# Editing a nanobody against GroES

A tyrosine, the only aromatic residue in the site, sits on a strand of the co-chaperonin GroES among aliphatic, polar and charged neighbours. The target here was a GroES from the Terrabacteria group, and the binder was a nanobody. Every structure and binding effect below was predicted by computer, and none was measured.

Target sequence: MIRPLEDYVVLSVKKEEKTTVSGIILATEDKDKPAMGKVISIGPKVENIKVNDEVIYQSYAGTKVKLDEVEYLLVQSKNILAIVEK

Starting nanobody: DVQLVESGGGLVQPGGSLRLSCAASGDTRRIVQRGWYRQAPGKQRELVATINRGGTADYADSVKGRFTISRDNAKNTVYLQMNSLRPEDTAVYYCNALSIGEGALYYDYWGQGTLVTVSS

Computed backbone of the complex, before any changes:
């Protein structure tokens, strides 16, 4: 397991769901579209975000790290834009 | 693919105890978290407890101090020890495994569920 420092969050990525309309898919292929993920671990300075939260984050933020056949995404909490409520 | 099989559910009186088991098989090398969820009739499935690869456990507030999650890595099995059971703990209990693959994509795997009924 990775233990993040400071305000870093370890994320996994949610698989992107296809929309039902081809025109909408083409419009959403802009490079700045946010992505969704699940929180795996949080750093000691992270506030208001918990393990297992589903979040929206800036898709180009953070660093991918592979450890023990598992690939993680490390992002600073400032690049997490929202928590998805049930 | 990962297959999960729960066992240990049943009928128990208030104040009683049960121990649930969840055996995992298949491609378990990418599992980063195991957990227990429950769903009472007419309610949404809710998280009960999780345990990660490092052995750190986390619990829903409603079960803290009464339930304990543990694991046996040699058997690929996680357990939920449920003590001081209350009628509101009545639910179908599901085990879950969180796996992470290429591109950091996560996958949830679920067992079939085991019924726990807490009633006089």
């Amino acid at each position: 397991m990775i233990r993040p420092l400071e305000d870093y969050v370890v994320l996994s990525v949610k698989k992107e769901e296809k929309t039902t309309v081809s025109g909408i898919i083409l419009a959403t292929e802009d490079k700045d579209k946010p992505a969704m993920g699940k929180v795996i671990s949080i750093g000691p300075k992270v506030e208001n975000i918990k393990v297992n939260d589903e979040v929206i984050y800036q898709s180009y933020a953070g660093t991918k790290v592979k450890l023990d056949e598992v690939e993680y995404l490390l992002v600073q909490s400032k690049n997490i834009l929202a928590i998805v409520e049930k | 693919d990962v297959q999960l099989v729960e066992s240990g559910g049943g009928l128990v009186q208030p104040g009683g105890s049960l121990r649930l088991s969840c055996a995992a098989s298949g491609d378990t090398r990418r599992i980063v978290q195991r957990g227990w969820y429950r769903q009472a009739p007419g309610k949404q499935r809710e998280l009960v407890a999780t345990i990660n690869r490092g052995g750190t456990a986390d619990y829903a507030d409603s079960v803290k101090g009464r339930f304990t999650i543990s694991r046996d890595n040699a058997k690929n099995t996680v357990y939920l020890q449920m003590n001081s059971l209350r009628p509101e703990d009545t639910a179908v209990y599901y085990c879950n495994a969180l796996s992470i693959g290429e591109g950091a994509l996560y996958y949830d795997y679920w067992g079939q569920g085991t019924l726990v009924t807490v009633s006089s």

Residues are numbered sequentially along each chain, without an antibody numbering scheme. In the starting model, the binder's CDR3 made backbone hydrogen bonds with target V13 and E71, CDR1 reached target E69, V70, Y72 and N52, and CDR2 rested on target M1. Each mutant was built on the current lead, initially this starting design, and compared with it.

## 1. Q to Y at position 33

Binding after the CDR1 edit Q to Y at position 33 was predicted to be much weaker. Binder Q33 had hydrogen-bonded to target N52, and the mutant had no reliable pose. A rigid ring may have been unable to stand in for the slender, flexible amide.

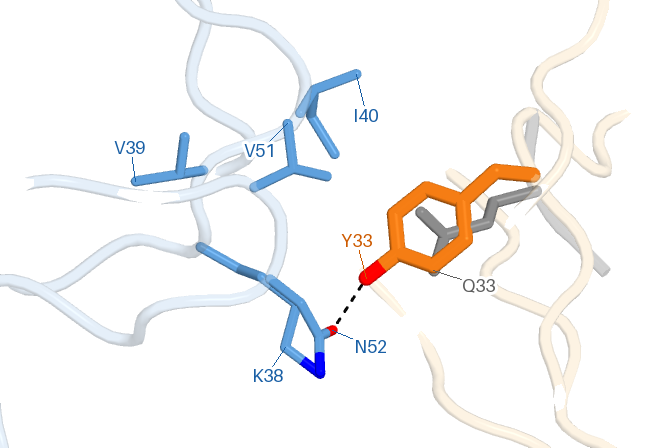
Q to Y at position 33 near target K38, I40 and N52, with the old side chain gray, the new one orange and target residues blue. The close-ups each come from a single predicted structure, whose polar contacts are dashed; the description keeps to bonds found in a majority of the models.

## 2. A to Q at position 104

The binder was changed from A to Q at position 104, in CDR3, and the predicted result was a large impairment. Binder A104 had shared a backbone hydrogen bond with target V13 and packed against E71. The mutant could not be placed with confidence, perhaps because a longer side chain hindered the close approach that backbone pairing requires.

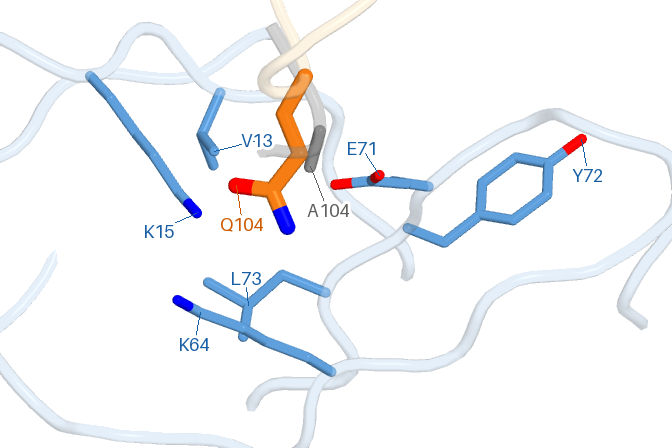
A to Q at position 104, with target V13, K64, E71 and L73.

## 3. L to I at position 98

Following the CDR3 edit L to I at position 98, the complex showed sharply impaired binding in the prediction. Binder L98 had lain against target K38, whose long hydrocarbon stem can serve as a packing surface. No dependable pose emerged for the mutant. Isoleucine has the same volume but branches nearer the backbone, so shape may have mattered here.

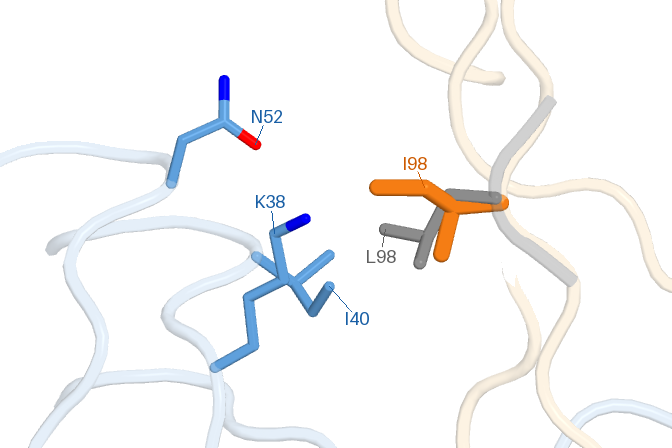
L to I at position 98, with target K38, I40 and N52.

## 4. A to L at position 104

With A to L at position 104, predicted affinity fell steeply. Alanine's contacts with target V13 and E71 again gave way to an uncertain pose. Since a hydrophobic replacement fared as poorly as a polar one, size looked a likelier problem than polarity.

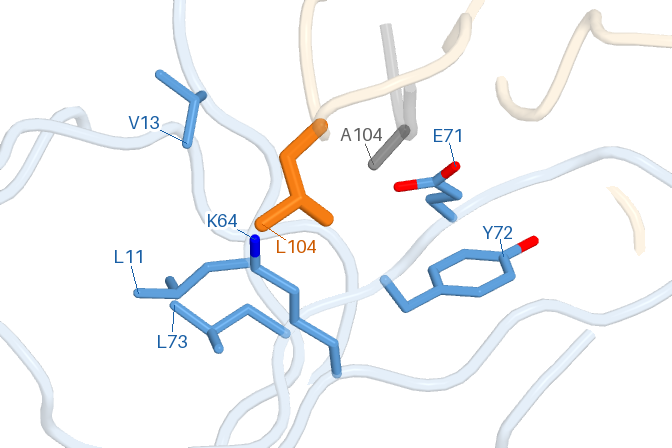
A to L at position 104, with target L11, V13, E71 and L73.

## 5. Y to Q at position 106

The mutant carrying Y to Q at position 106, in CDR3, was predicted to bind the target more readily, and it became the current lead. The tyrosine had packed across target S12, V13, K14 and K38 and hydrogen-bonded to E54. Glutamine kept the backbone bond to V13 and the packing on S12 and K14, and added a hydrogen bond to S12.

Elsewhere, binder Y37 gained a hydrogen bond to target K38, as did binder T50 and D58 to target N52. Binder N52 eased away from target M1, and binder I100 from target I40 and Y72. Removing the ring may have let the nanobody settle into a position with better polar pairing.

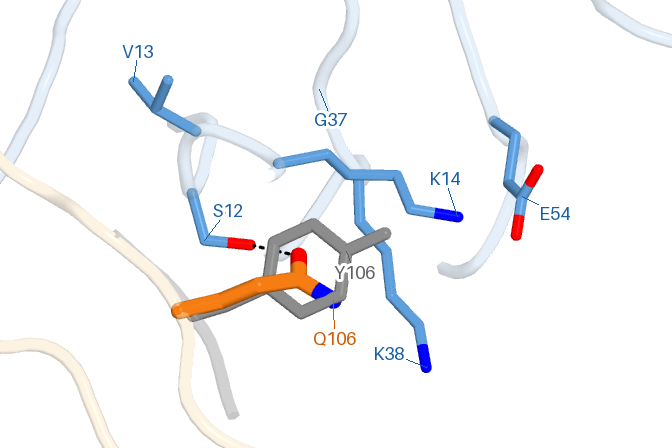
Y to Q at position 106, with target S12, V13, K14, K38 and E54.

## 6. N to R at position 52

The binder with N to R at position 52, in CDR2, was a far weaker predicted hit than the current lead. The binder's asparagine had only grazed target M1 and I40, yet the arginine mutant had no trustworthy pose. Its length or positive charge may have been unwelcome beside these hydrophobic residues.

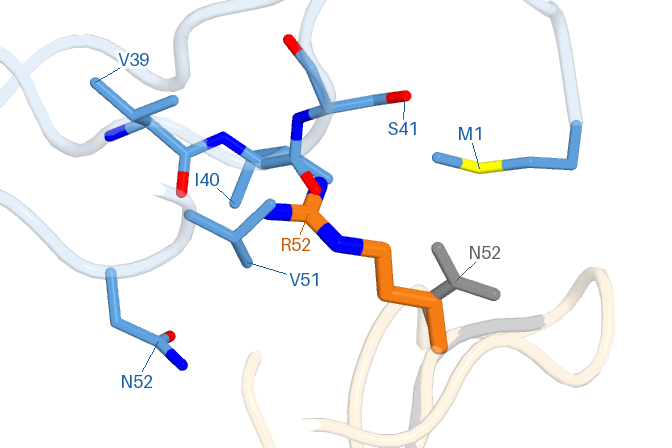
N to R at binder position 52, laid onto the earlier design's pose, with target M1, I40 and N52.

## 7. T to Q at position 50 and A to V at position 104

Binding after T to Q at position 50, in CDR2, together with A to V at position 104 was predicted to be much weaker. Binder T50 had hydrogen-bonded to target N52, and binder A104 to the backbone of target V13. The mutant's placement was unresolved. Both edits added bulk, and either could have been responsible.

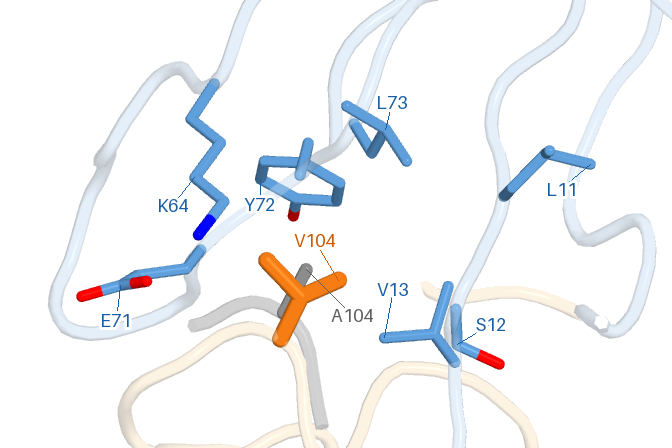
A to V at position 104, with target L11, V13, E71 and L73.

## 8. N to D at position 52 and G to E at position 103

The binder was changed from N to D at position 52 and from G to E at position 103, in CDR3. Predicted binding was enhanced, and both edits entered the current lead. Binder D52 packed against target M1, which asparagine had only brushed. Binder E103 kept glycine's backbone hydrogen bond to target E71 and formed a salt bridge with K64, although its charge also lay close to the like charge of E71.

Binder Q33 gained a hydrogen bond to target K38, and binder Q106 shifted its packing from target K14 to K38. This mutant alone could not show which edit had helped.

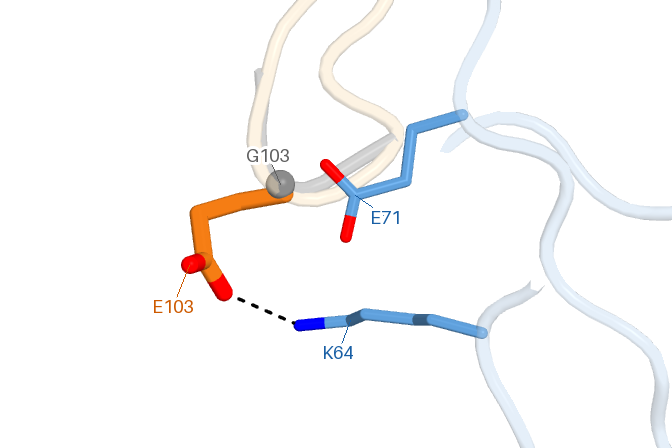
G to E at position 103, with target K64 and E71.

## 9. E to N at position 102

Following the CDR3 edit E to N at position 102, the complex showed essentially unchanged predicted binding, and the current lead stood. Glutamate had scarcely reached target E71, and asparagine only skimmed K66 and E71. The side chain probably lay too far out for its charge to matter.

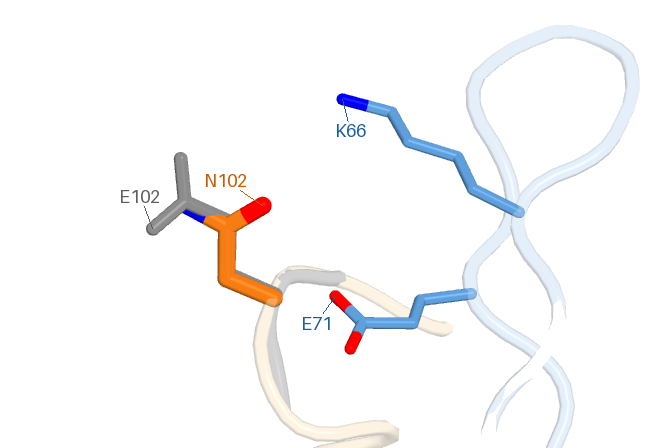
E to N at position 102, with target K66 and E71.

## 10. R to Y at position 30 and A to R at position 104

With R to Y at position 30, in CDR1, and A to R at position 104, predicted affinity dropped heavily. In the current lead, binder R30 had rested against target E69, and binder A104 had paired with target V13. The mutant yielded no credible pose. Losing a positive charge beside a glutamate could have hurt, as could crowding at position 104, but the effects were not separable.

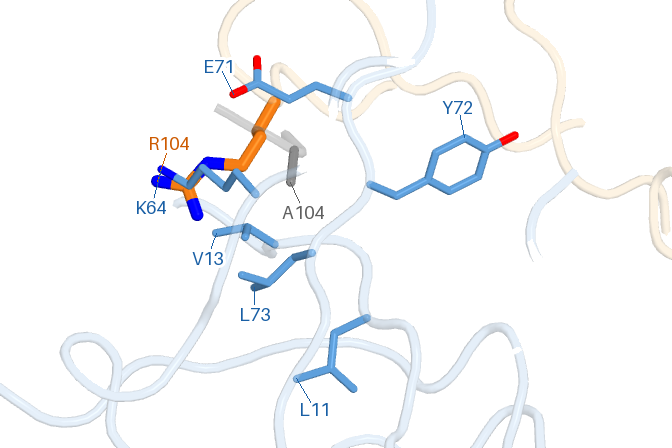
A to R at position 104, laid onto the earlier design's pose, with target V13, K64, E71 and L73.

## 11. E to G at position 103

The mutant reverting E to G at position 103 was predicted to bind about as readily as the current lead, which kept its glutamate. The backbone hydrogen bond to target E71 survived, while both the salt bridge to K64 and the like-charge approach to E71 vanished. Attraction and repulsion may have roughly cancelled. This pointed to the binder's D52 as the likelier source of the gain in mutant 8.

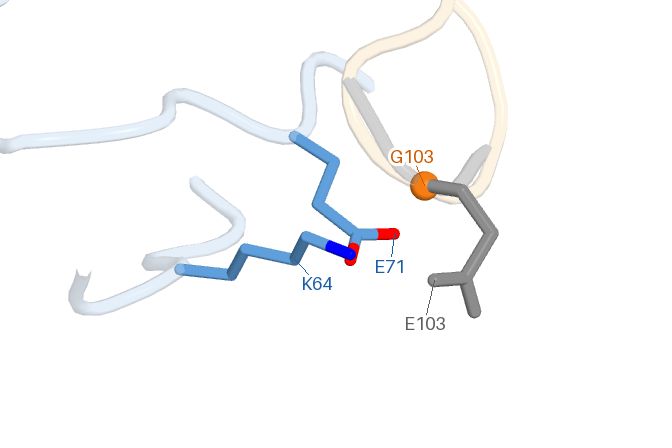
E to G at position 103, with target K64 and E71.

## 12. E to R at position 102

The binder with E to R at position 102 was a comparable predicted hit, and the current lead was retained. Like glutamate, arginine made only glancing contact with target E71. Reversing the charge produced no salt bridge, which supported the view that this position was peripheral.

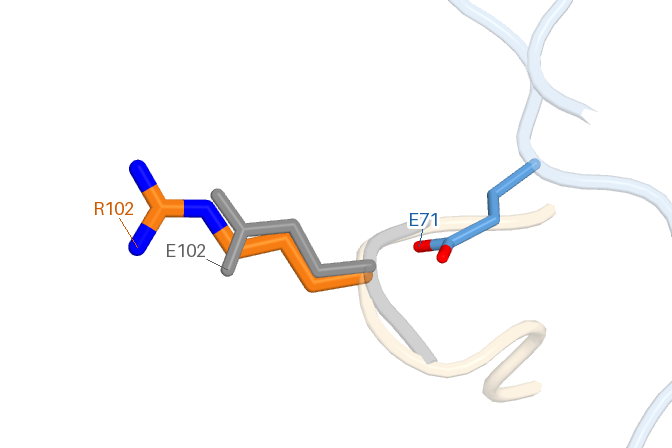
E to R at position 102, with target E71.

## 13. V to R at position 32

Binding after the CDR1 edit V to R at position 32 was predicted to be far weaker. Valine had packed against target V70. Arginine did too, and also packed against and hydrogen-bonded to Y72, while binder L105 lost its contact with target V13. The cost of placing a charge on a hydrophobic patch may have outweighed the added contacts.

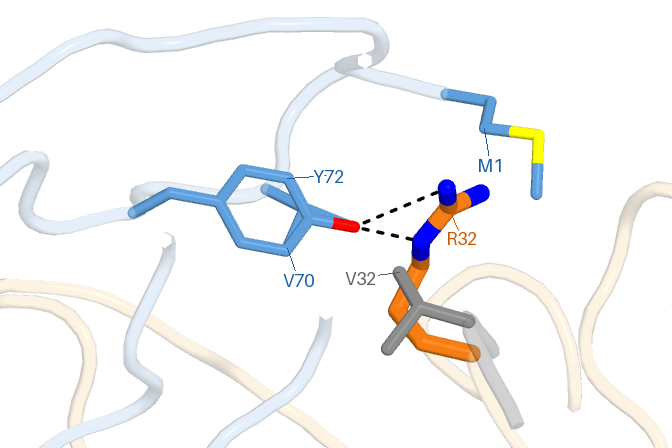
V to R at position 32, with target M1, V70 and Y72.

## 14. G to A at position 54

The binder was changed from G to A at position 54, in CDR2, with no net effect on predicted binding, so the edit was not kept. Both residues lay at the very edge of contact with target M1. The added methyl group apparently found little to touch.

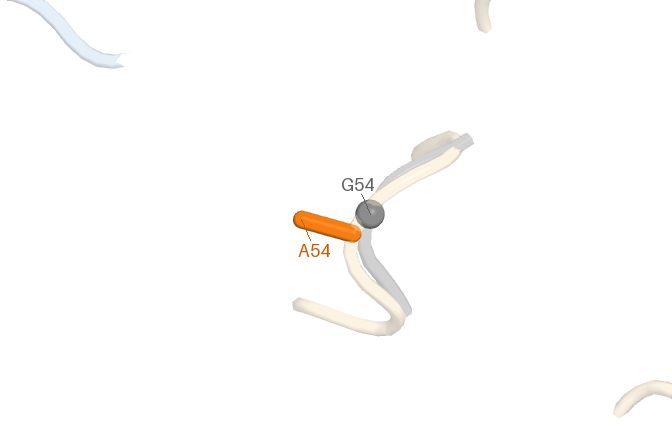
G to A at position 54, with no target residue close enough to be drawn.

## 15. T to V at position 50 and I to V at position 100

Following T to V at position 50 and the CDR3 edit I to V at position 100, the complex showed greatly impaired predicted binding. Binder T50 had packed against and hydrogen-bonded to target N52, whereas valine, lacking the hydroxyl, only brushed target V51. At position 100, the shorter side chain kept target V70 but lost S12.

The hydrogen bonds from binder Q33 and Y37 to target K38, and from binder D58 to target N52, also disappeared, although binder Q106 gained packing on target V13 and K14. Disruption of that polar network was a plausible cause, but neither edit was tested alone.

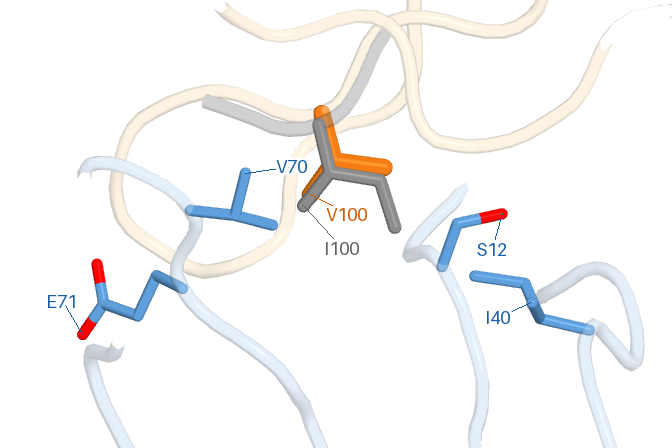
I to V at position 100, with target S12, I40, V70 and E71.

## 16. L to Y at position 98

With L to Y at position 98, predicted affinity went down markedly. Tyrosine kept leucine's packing on target K38 and I40, and added packing and a hydrogen bond with S12. Binder I100 also reached target I40. However, binder Y37 lost its hydrogen bond to target K38, and the packing of binder Q106 moved from target S12 and K38 to V13 and K14. The ring may have displaced its neighbours. Together with mutant 3, this suggested a space suited to leucine's shape.

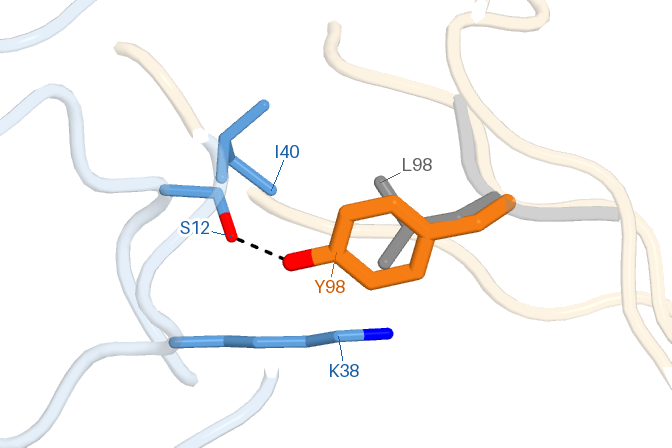
L to Y at position 98, with target S12, K38 and I40.

## 17. A to K at position 104

The mutant carrying A to K at position 104 was predicted to bind much less readily than the current lead. Alanine had supported the backbone bond to target V13, and with lysine no convincing pose was found. Even a flexible side chain with a charge opposite to that of nearby target E71 seemed too large.

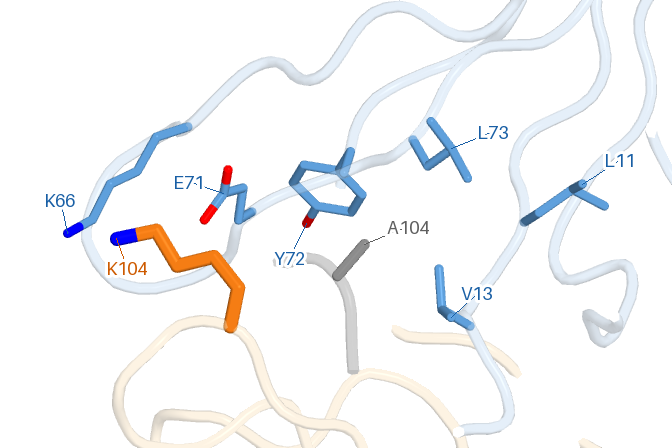
A to K at position 104, laid onto the earlier design's pose, with target V13, K66, E71 and L73.

## 18. A to F at position 104

The binder with A to F at position 104 was a much weaker predicted hit. Phenylalanine preserved the backbone bond to target V13 and packed against V13, K64, E71, Y72 and L73. Binder Q106 gained contact with target K14 but lost its packing on S12 and K38. The contacts alone did not explain so large a drop, though making room for the ring may have strained the loop.

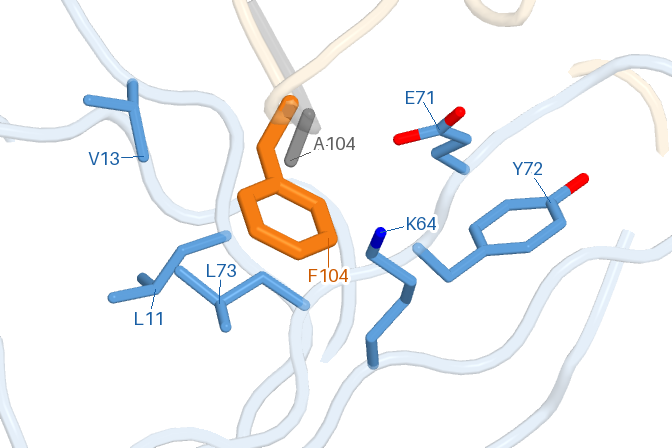
A to F at position 104, with target V13, K64, E71, Y72 and L73.

## 19. I to L at position 100

Binding after I to L at position 100 was predicted to be stronger, and this mutant became the current lead. Leucine kept isoleucine's packing on target S12 and V70 and extended it to Y72. Binder V32 moved from target V70 to Y72, and binder E103 gained packing on target K64. Branching farther from the backbone probably let leucine fit this hydrophobic patch better.

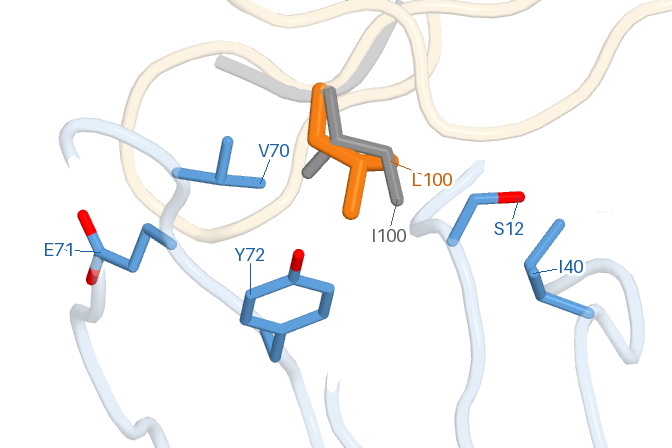
I to L at position 100, with target S12, I40, V70 and Y72.

## The best design

Mutant 19 was the best overall, with a confidently modelled interface and far better predicted binding than the start. It carried N to D at position 52, I to L at position 100, G to E at position 103 and Y to Q at position 106.

Final sequence: DVQLVESGGGLVQPGGSLRLSCAASGDTRRIVQRGWYRQAPGKQRELVATIDRGGTADYADSVKGRFTISRDNAKNTVYLQMNSLRPEDTAVYYCNALSLGEEALQYDYWGQGTLVTVSS

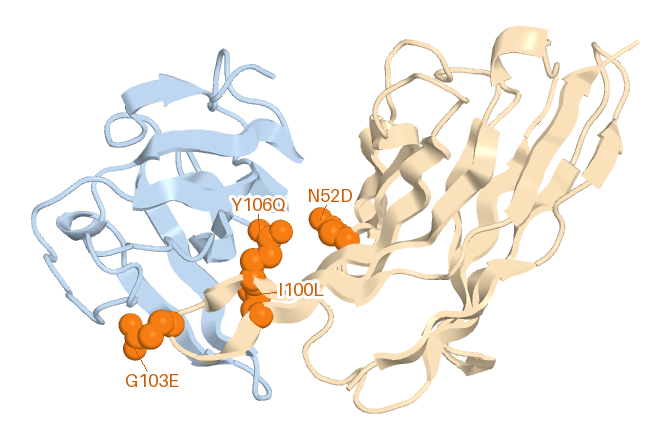
The whole final complex, with the target pale blue, the binder pale orange and side chains that differ from the start as orange spheres.

## What this target wants from a binder

The predictions favored a CDR3 whose backbone paired with target V13 at binder positions 104 and 106, and bonded to target E71 at position 103. Alanine was preferred at 104, where every mutant with a larger residue fared far worse. Glutamine, bonding to target S12, outperformed tyrosine at 106. Leucine suited both position 98, against target K38 and I40, and position 100, against target S12, V70 and Y72, with binder V32 alongside.

Around this core, the models favored keeping binder Q33, Y37, T50 and D58 as polar partners for target K38 and N52, and probably aspartate at binder position 52, beside target M1. Binder R29 and R30 formed salt bridges with target E69, though neither was tested alone. Binder positions 54, 102 and 103 tolerated the edits tried there without gaining from them on their own.

The predictions argued against arginine at binder positions 32 and 52, tyrosine at 33, isoleucine or tyrosine at 98, and added bulk at 104. Extra contacts made by a larger side chain were no assurance of better predicted binding.